A binder for this site faces a mixed chemical problem: the target's strands display isoleucines and a tyrosine beside charged side chains, so covering the greasy surface also means accommodating its polar neighbours. The target is a homing endonuclease LAGLIDADG domain-containing protein from the TACK group, and the binder is a 91-residue minibinder.

Target sequence: MSIVEDYVARTDGTCGKDKDVIVTFKYDKKDDAIKKILGKAKLQKSIAHIIFELTFEKVSFRLYGSGKAIFRNMKDKDELNNILSQLLS

Starting binder: SKQTRSLAKENKQALAPMGEDADQDEMDRLLRELAKQGPGGRRIVRAVQGRSVKDAARIMQRMVSELEAEDSPAALRTLQGVLAALKAVFS

All structures and binding changes here are computed, not measured. Each variant is compared with the parent sequence, meaning the best design so far, and its replacements are kept only where stated.

## Variant 1: D21E+F90L

Q: Does D21E+F90L lose or gain affinity?

A: It loses predicted affinity. Like Asp21, binder Glu21 forms salt bridges with target Arg62 and Lys68. Like Phe90, binder Leu90 rests against target Ile50, Ile51 and Tyr64. These preserved contacts leave the loss unexplained.

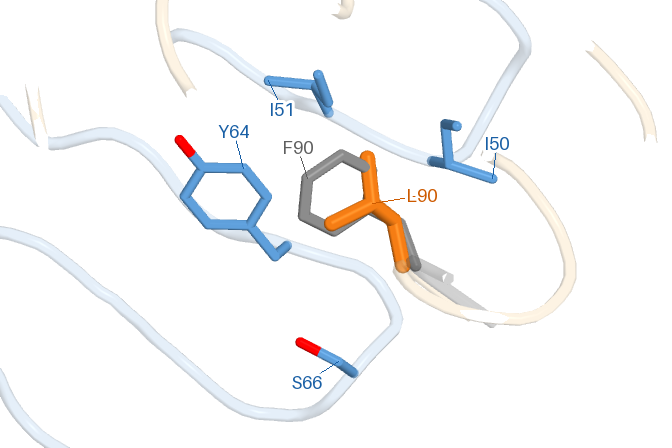
F90L is shown with the old side chain gray, the new one orange, and target Ile50, Ile51, Tyr64 and Ser66 blue. Dashes in these pictures mark polar contacts in a single prediction; the text goes by what most predictions agree on, which may be fewer bonds.

## Variant 2: Q13N+D21M

Q: Would Q13N+D21M make the binder bind any differently?

A: Yes, far more weakly in the prediction, with no reliable placement. In the parent sequence, Gln13 touches target Ile47, while Asp21 pairs with target Arg62 and Lys68. Methionine cannot form those salt bridges, though either replacement could be responsible.

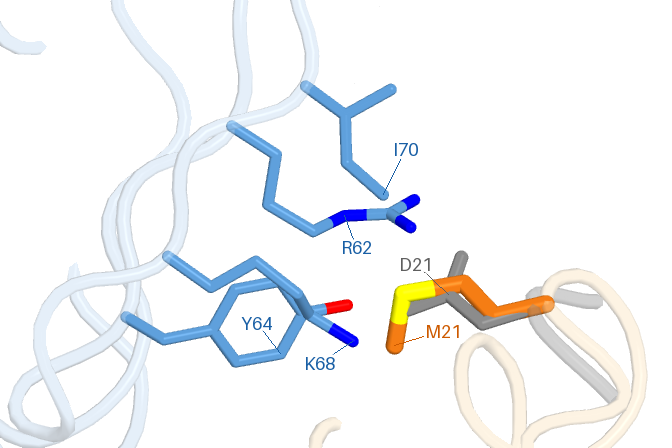
D21M is overlaid on the parent pose beside target Arg62, Tyr64, Lys68 and Ile70.

## Variant 3: K87I

Q: Is K87I harmful or helpful to the complex?

A: Very harmful, as modelled. Binder Lys87 lies against target Ile50, but the isoleucine variant has no dependable pose. A long, flexible chain with a charged tip may suit this spot better than a branched hydrocarbon.

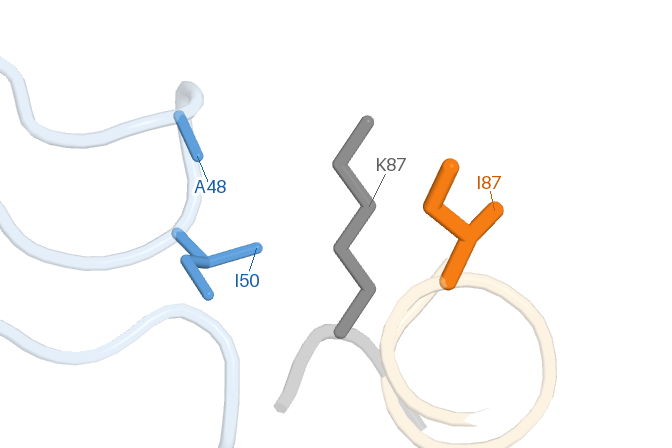
K87I is overlaid on the parent pose beside target Ala48 and Ile50.

## Variant 4: L86Y+F90L

Q: What does L86Y+F90L do to binding?

A: It severely impairs predicted binding and leaves the docking uncertain. Binder Leu86 only grazes target Ile50, while Phe90 covers that residue and its neighbours. A bulky tyrosine may disturb the seating of binder helix 5, but its effect is not isolated.

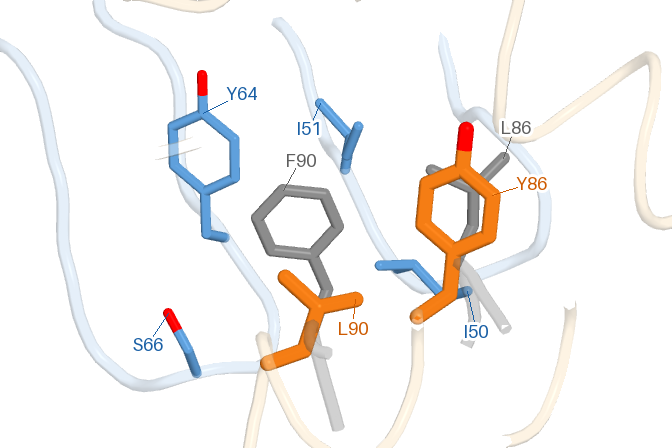
L86Y+F90L appears with target Ile50, Ile51, Tyr64 and Ser66.

## Variant 5: Q13G

Q: Does Q13G outperform the parent sequence?

A: No, it is predicted to underperform badly, with no trustworthy pose. Glycine removes the side chain that meets target Ile47 and may also loosen binder helix 1.

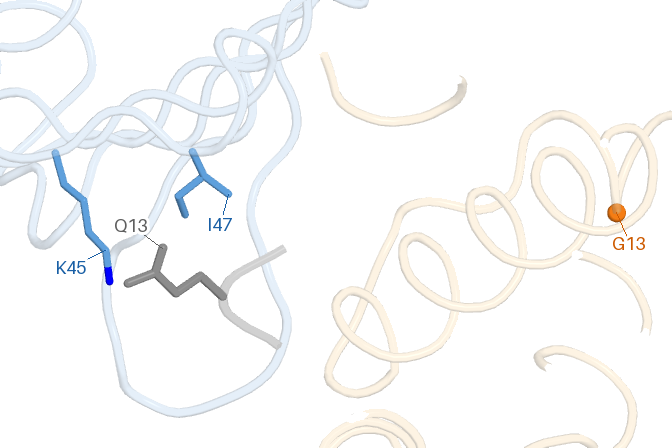
Q13G is overlaid on the parent pose beside target Lys45 and Ile47.

## Variant 6: Q13M

Q: Does Q13M gain or lose affinity?

A: It loses much of its computed affinity, and its placement is unresolved. Methionine might seem a natural partner for target Ile47, so the result suggests that binder Gln13 offers something beyond greasy contact, perhaps through its polar amide.

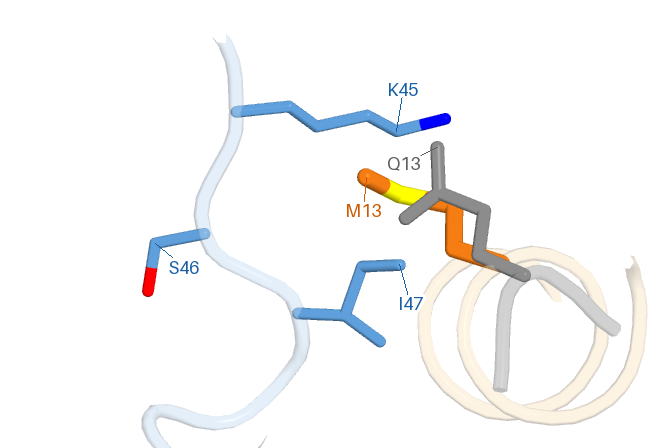
Q13M is overlaid on the parent pose beside target Lys45, Ser46 and Ile47.

## Variant 7: D21S

Q: Would D21S change how tightly the binder holds?

A: Yes, it is expected to hold far more weakly, and no clear pose emerges. Binder Asp21 bridges target Arg62 and Lys68, hydrogen-bonds to Tyr64 and touches Ile70. Serine probably lacks the charge and reach to sustain this network.

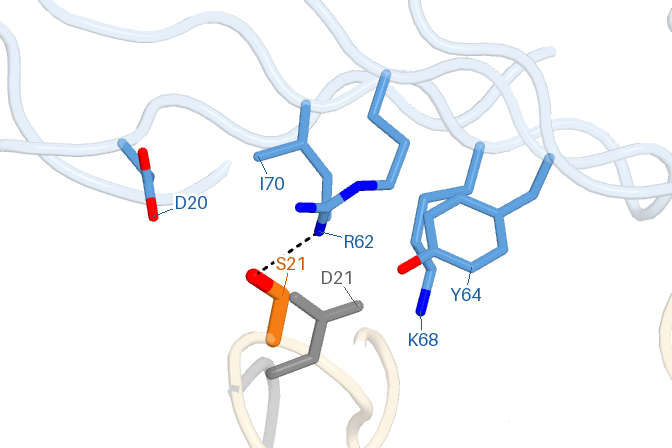
D21S appears with target Asp20, Arg62, Tyr64, Lys68 and Ile70.

## Variant 8: Q3E+P17A

Q: Does Q3E+P17A help or harm the complex?

A: It greatly harms the modelled complex, whose arrangement becomes uncertain. Binder Gln3 has no steady target contact, whereas Pro17 leans on target Arg62. Losing the proline ring is a plausible cause, but the added charge could also matter.

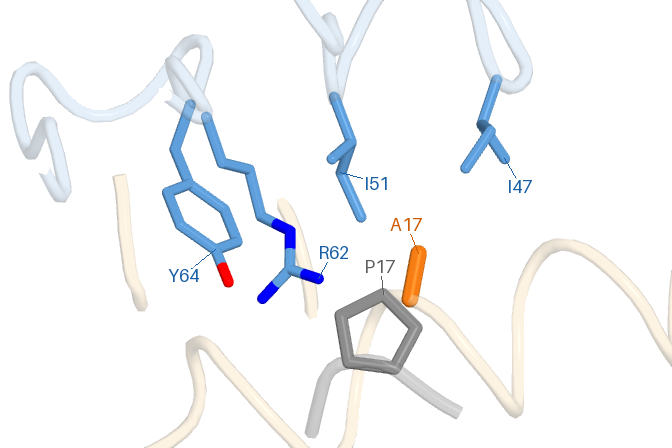
P17A is overlaid on the parent pose beside target Ile47, Ile51, Arg62 and Tyr64.

## Variant 9: L86V

Q: How does L86V affect binding?

A: It greatly enhances predicted binding and is carried forward. Valine, like leucine, only brushes target Ile50, and the contacts change elsewhere. Binder Pro17 and Asp21 gain backbone hydrogen bonds to target Tyr64 and Lys68, respectively, and Asp21 also settles against Tyr64. Binder Asp23 loses its salt bridge to target Lys68, and binder Phe90 loses its packing against target Ile50 and Ile51. The smaller side chain may let the helices seat differently.

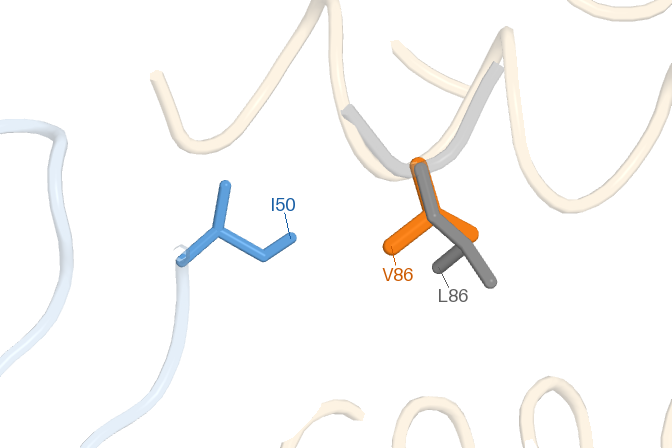
L86V appears with target Ile50.

## Variant 10: N11L+V86L

Q: Does N11L+V86L bind better than the parent sequence?

A: Yes, it is predicted to outperform it, and it becomes the new parent sequence. Binder position 11 has no steady target contact before or after, and position 86 still skims target Ile50. Binder Pro17 loses its hydrogen bond to target Tyr64, and binder Lys87 leaves target Ile50, so the contacts do not explain the gain.

With Leu86 restored, however, N11L is the only difference from the starting binder and accounts for the advantage over it. Leucine may stabilize helix 1 or its packing within the binder.

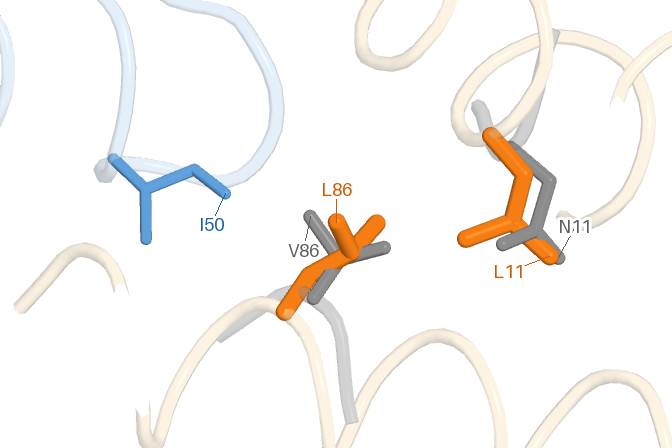
N11L+V86L appears with target Ile50.

## Variant 11: E10Q+F90Y

Q: Does affinity fall or rise with E10Q+F90Y?

A: Predicted affinity falls. Binder Gln10 still touches target Ala48 but lacks the hydrogen bond that Glu10 makes to its backbone. Binder Tyr90 keeps the contacts of Phe90. The missing bond is a reasonable suspect, although the added hydroxyl cannot be cleared.

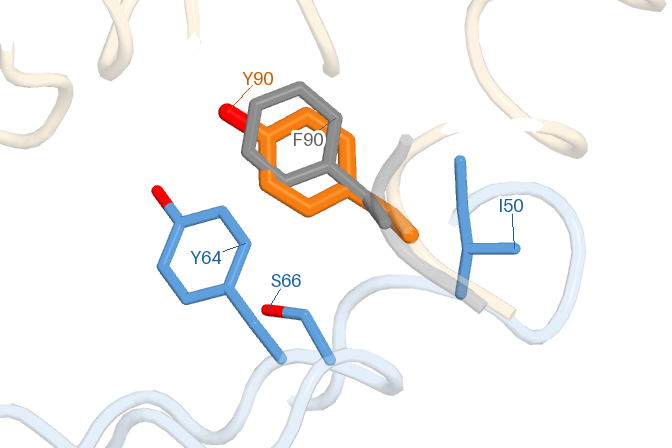
F90Y appears with target Ile50, Tyr64 and Ser66.

## Variant 12: D21W

Q: Would D21W leave the binder binding any differently?

A: Yes, much more weakly, as computed. Tryptophan keeps the hydrogen bonds to target Tyr64 and Lys68 and the packing against Tyr64 and Ile70, but forfeits the salt bridge to Arg62. Binder Phe90 also shifts from target Tyr64 to Ser66. Extra bulk apparently cannot substitute for a compact carboxylate.

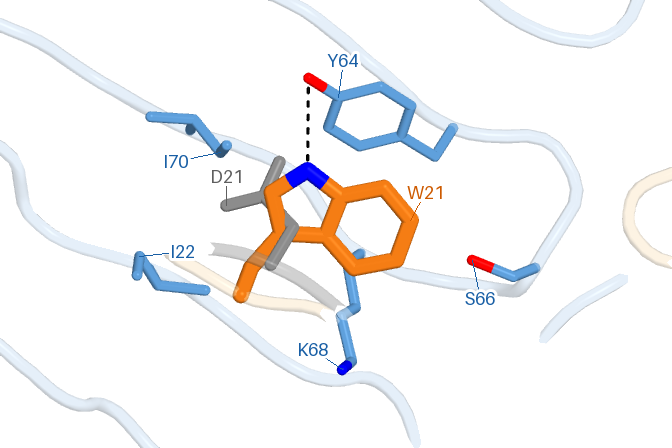
D21W is shown with the parent binder overlaid on the new pose, beside target Ile22, Tyr64, Ser66, Lys68 and Ile70.

## Variant 13: M18I

Q: Is M18I harmful or helpful?

A: Helpful in the prediction, and it is carried forward. In helix 1, binder Met18 contacts target Tyr64, while Ile18 reaches both Tyr64 and Ile51. The branched side chain may fit this hydrophobic patch more snugly. Binder Pro17 also regains its backbone hydrogen bond to target Tyr64, while binder Gln13 loses its contact with target Ile47.

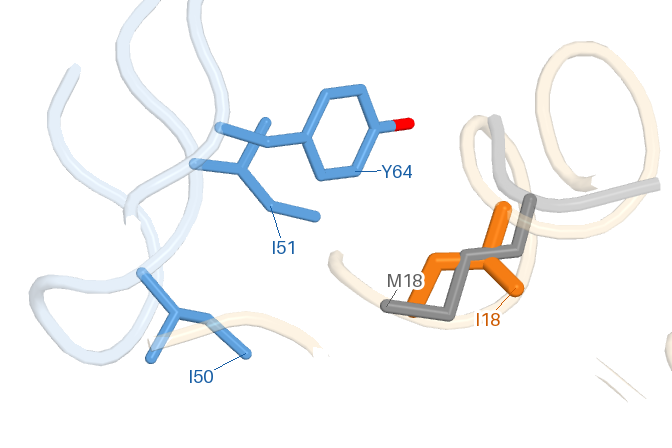
M18I appears with target Ile50, Ile51 and Tyr64.

## Variant 14: L86I

Q: What effect does L86I have on binding?

A: It leaves predicted binding about unchanged, so Leu86 stays. Binder Ile86 sits against target Ile50, which leucine scarcely reaches, and binder Lys87 joins it there. More contact with this residue brings no evident benefit.

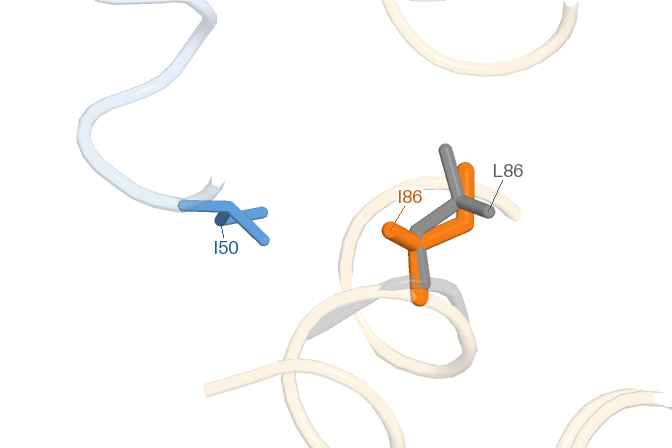
L86I appears with target Ile50.

## Variant 15: F90V+S91N

Q: Does F90V+S91N outperform the parent sequence?

A: No, its modelled binding is weaker. Binder Phe90 rests on target Tyr64 and forms backbone-to-backbone hydrogen bonds with Gly65 and Ser66. Valine instead touches target Ile50 and Gly65, keeping only the Ser66 bond. The binder's terminal residue 91 remains peripheral, and its Glu20 gains a salt bridge to target Arg62. Losing the ring may loosen the hold on the target loop, though the replacements are not tested separately.

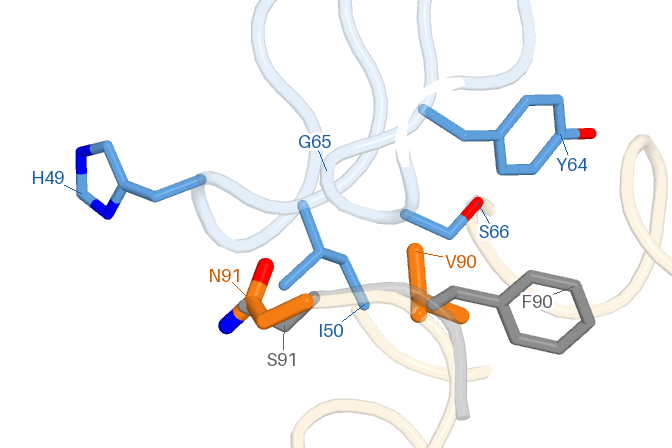
F90V+S91N appears with target His49, Ile50, Tyr64, Gly65 and Ser66.

## Variant 16: P17L+V89T

Q: Does P17L+V89T lose or gain affinity?

A: Neither, essentially, according to the prediction. Binder Leu17 keeps proline's contacts with target Arg62 and Tyr64 and picks up Ile51, but binder Ile18 loses that same contact, which suggests an even trade. Binder position 89 stays at the fringe of target Ser66, and binder Lys87 gains contact with target Ile50.

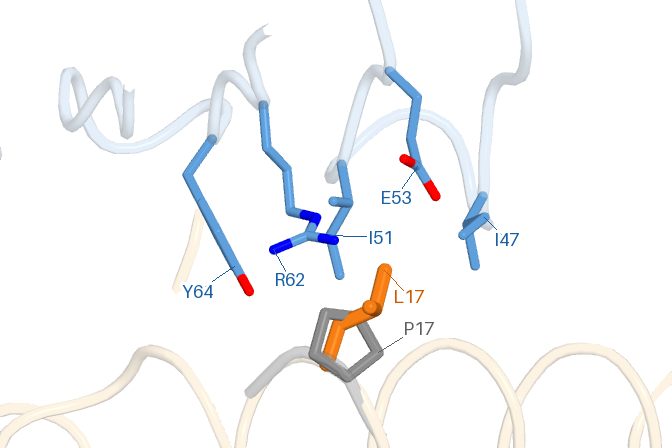
P17L appears with target Ile47, Ile51, Glu53, Arg62 and Tyr64.

## Variant 17: E10Y

Q: Would E10Y alter the strength of binding?

A: Yes, binding is expected to weaken. Binder Tyr10 spreads over target Ile47 and Ala48 but, like glutamine, lacks glutamate's hydrogen bond to the Ala48 backbone, suggesting that this bond matters. Target Ile51 passes from binder Ile18 to Pro17. New contacts from binder Glu20 and Lys87 to target Arg62 and Ile50, respectively, do not make up the loss.

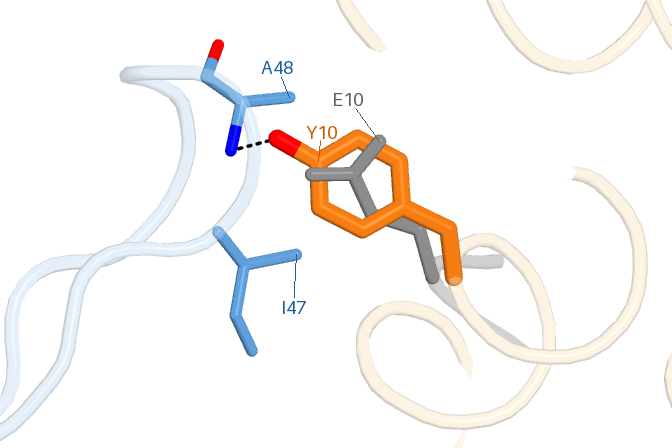
E10Y appears with target Ile47 and Ala48.

## What this target wants

The best design overall is variant 13, which carries N11L+M18I and is predicted to bind far better than the starting binder.

Final sequence: SKQTRSLAKELKQALAPIGEDADQDEMDRLLRELAKQGPGGRRIVRAVQGRSVKDAARIMQRMVSELEAEDSPAALRTLQGVLAALKAVFS

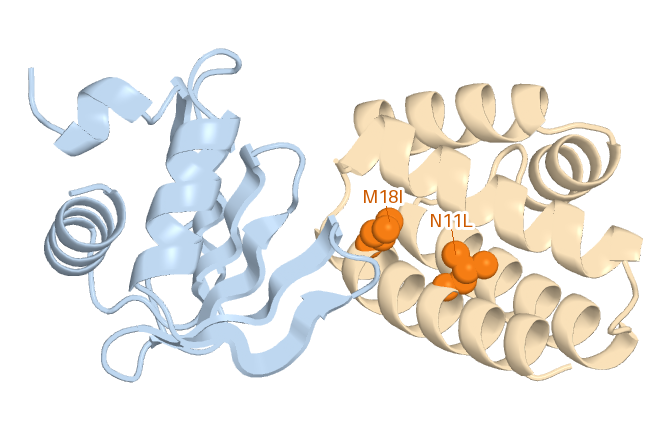
The final complex shows the target in pale blue and the binder in pale orange, with the N11L+M18I side chains as orange spheres.

The predictions favor an interface built around target Tyr64, which binder Pro17, Ile18, Asp21 and Phe90 all contact. They favor a branched hydrophobic side chain at binder position 18, reaching target Ile51, and a short acid at 21, pairing with target Arg62 despite the like charge of target Asp20 nearby. Phenylalanine remains the preferred choice at 90, where the binder backbone bonds to target Gly65 and Ser66. Binder Glu10 holds the backbone of target Ala48, and binder Glu26, never varied, pairs with target Lys68. Away from the interface, leucine is favored over asparagine at binder position 11.

The predictions argue against removing the binder's acids at 10 and 21 and, at least in the starting sequence, against glycine or methionine at 13 and isoleucine at 87. They tolerate L86I and P17L+V89T. Added hydrophobic contact is not enough in itself, and it is disfavored where it displaces the salt bridge at 21 or the hydrogen bond at 10.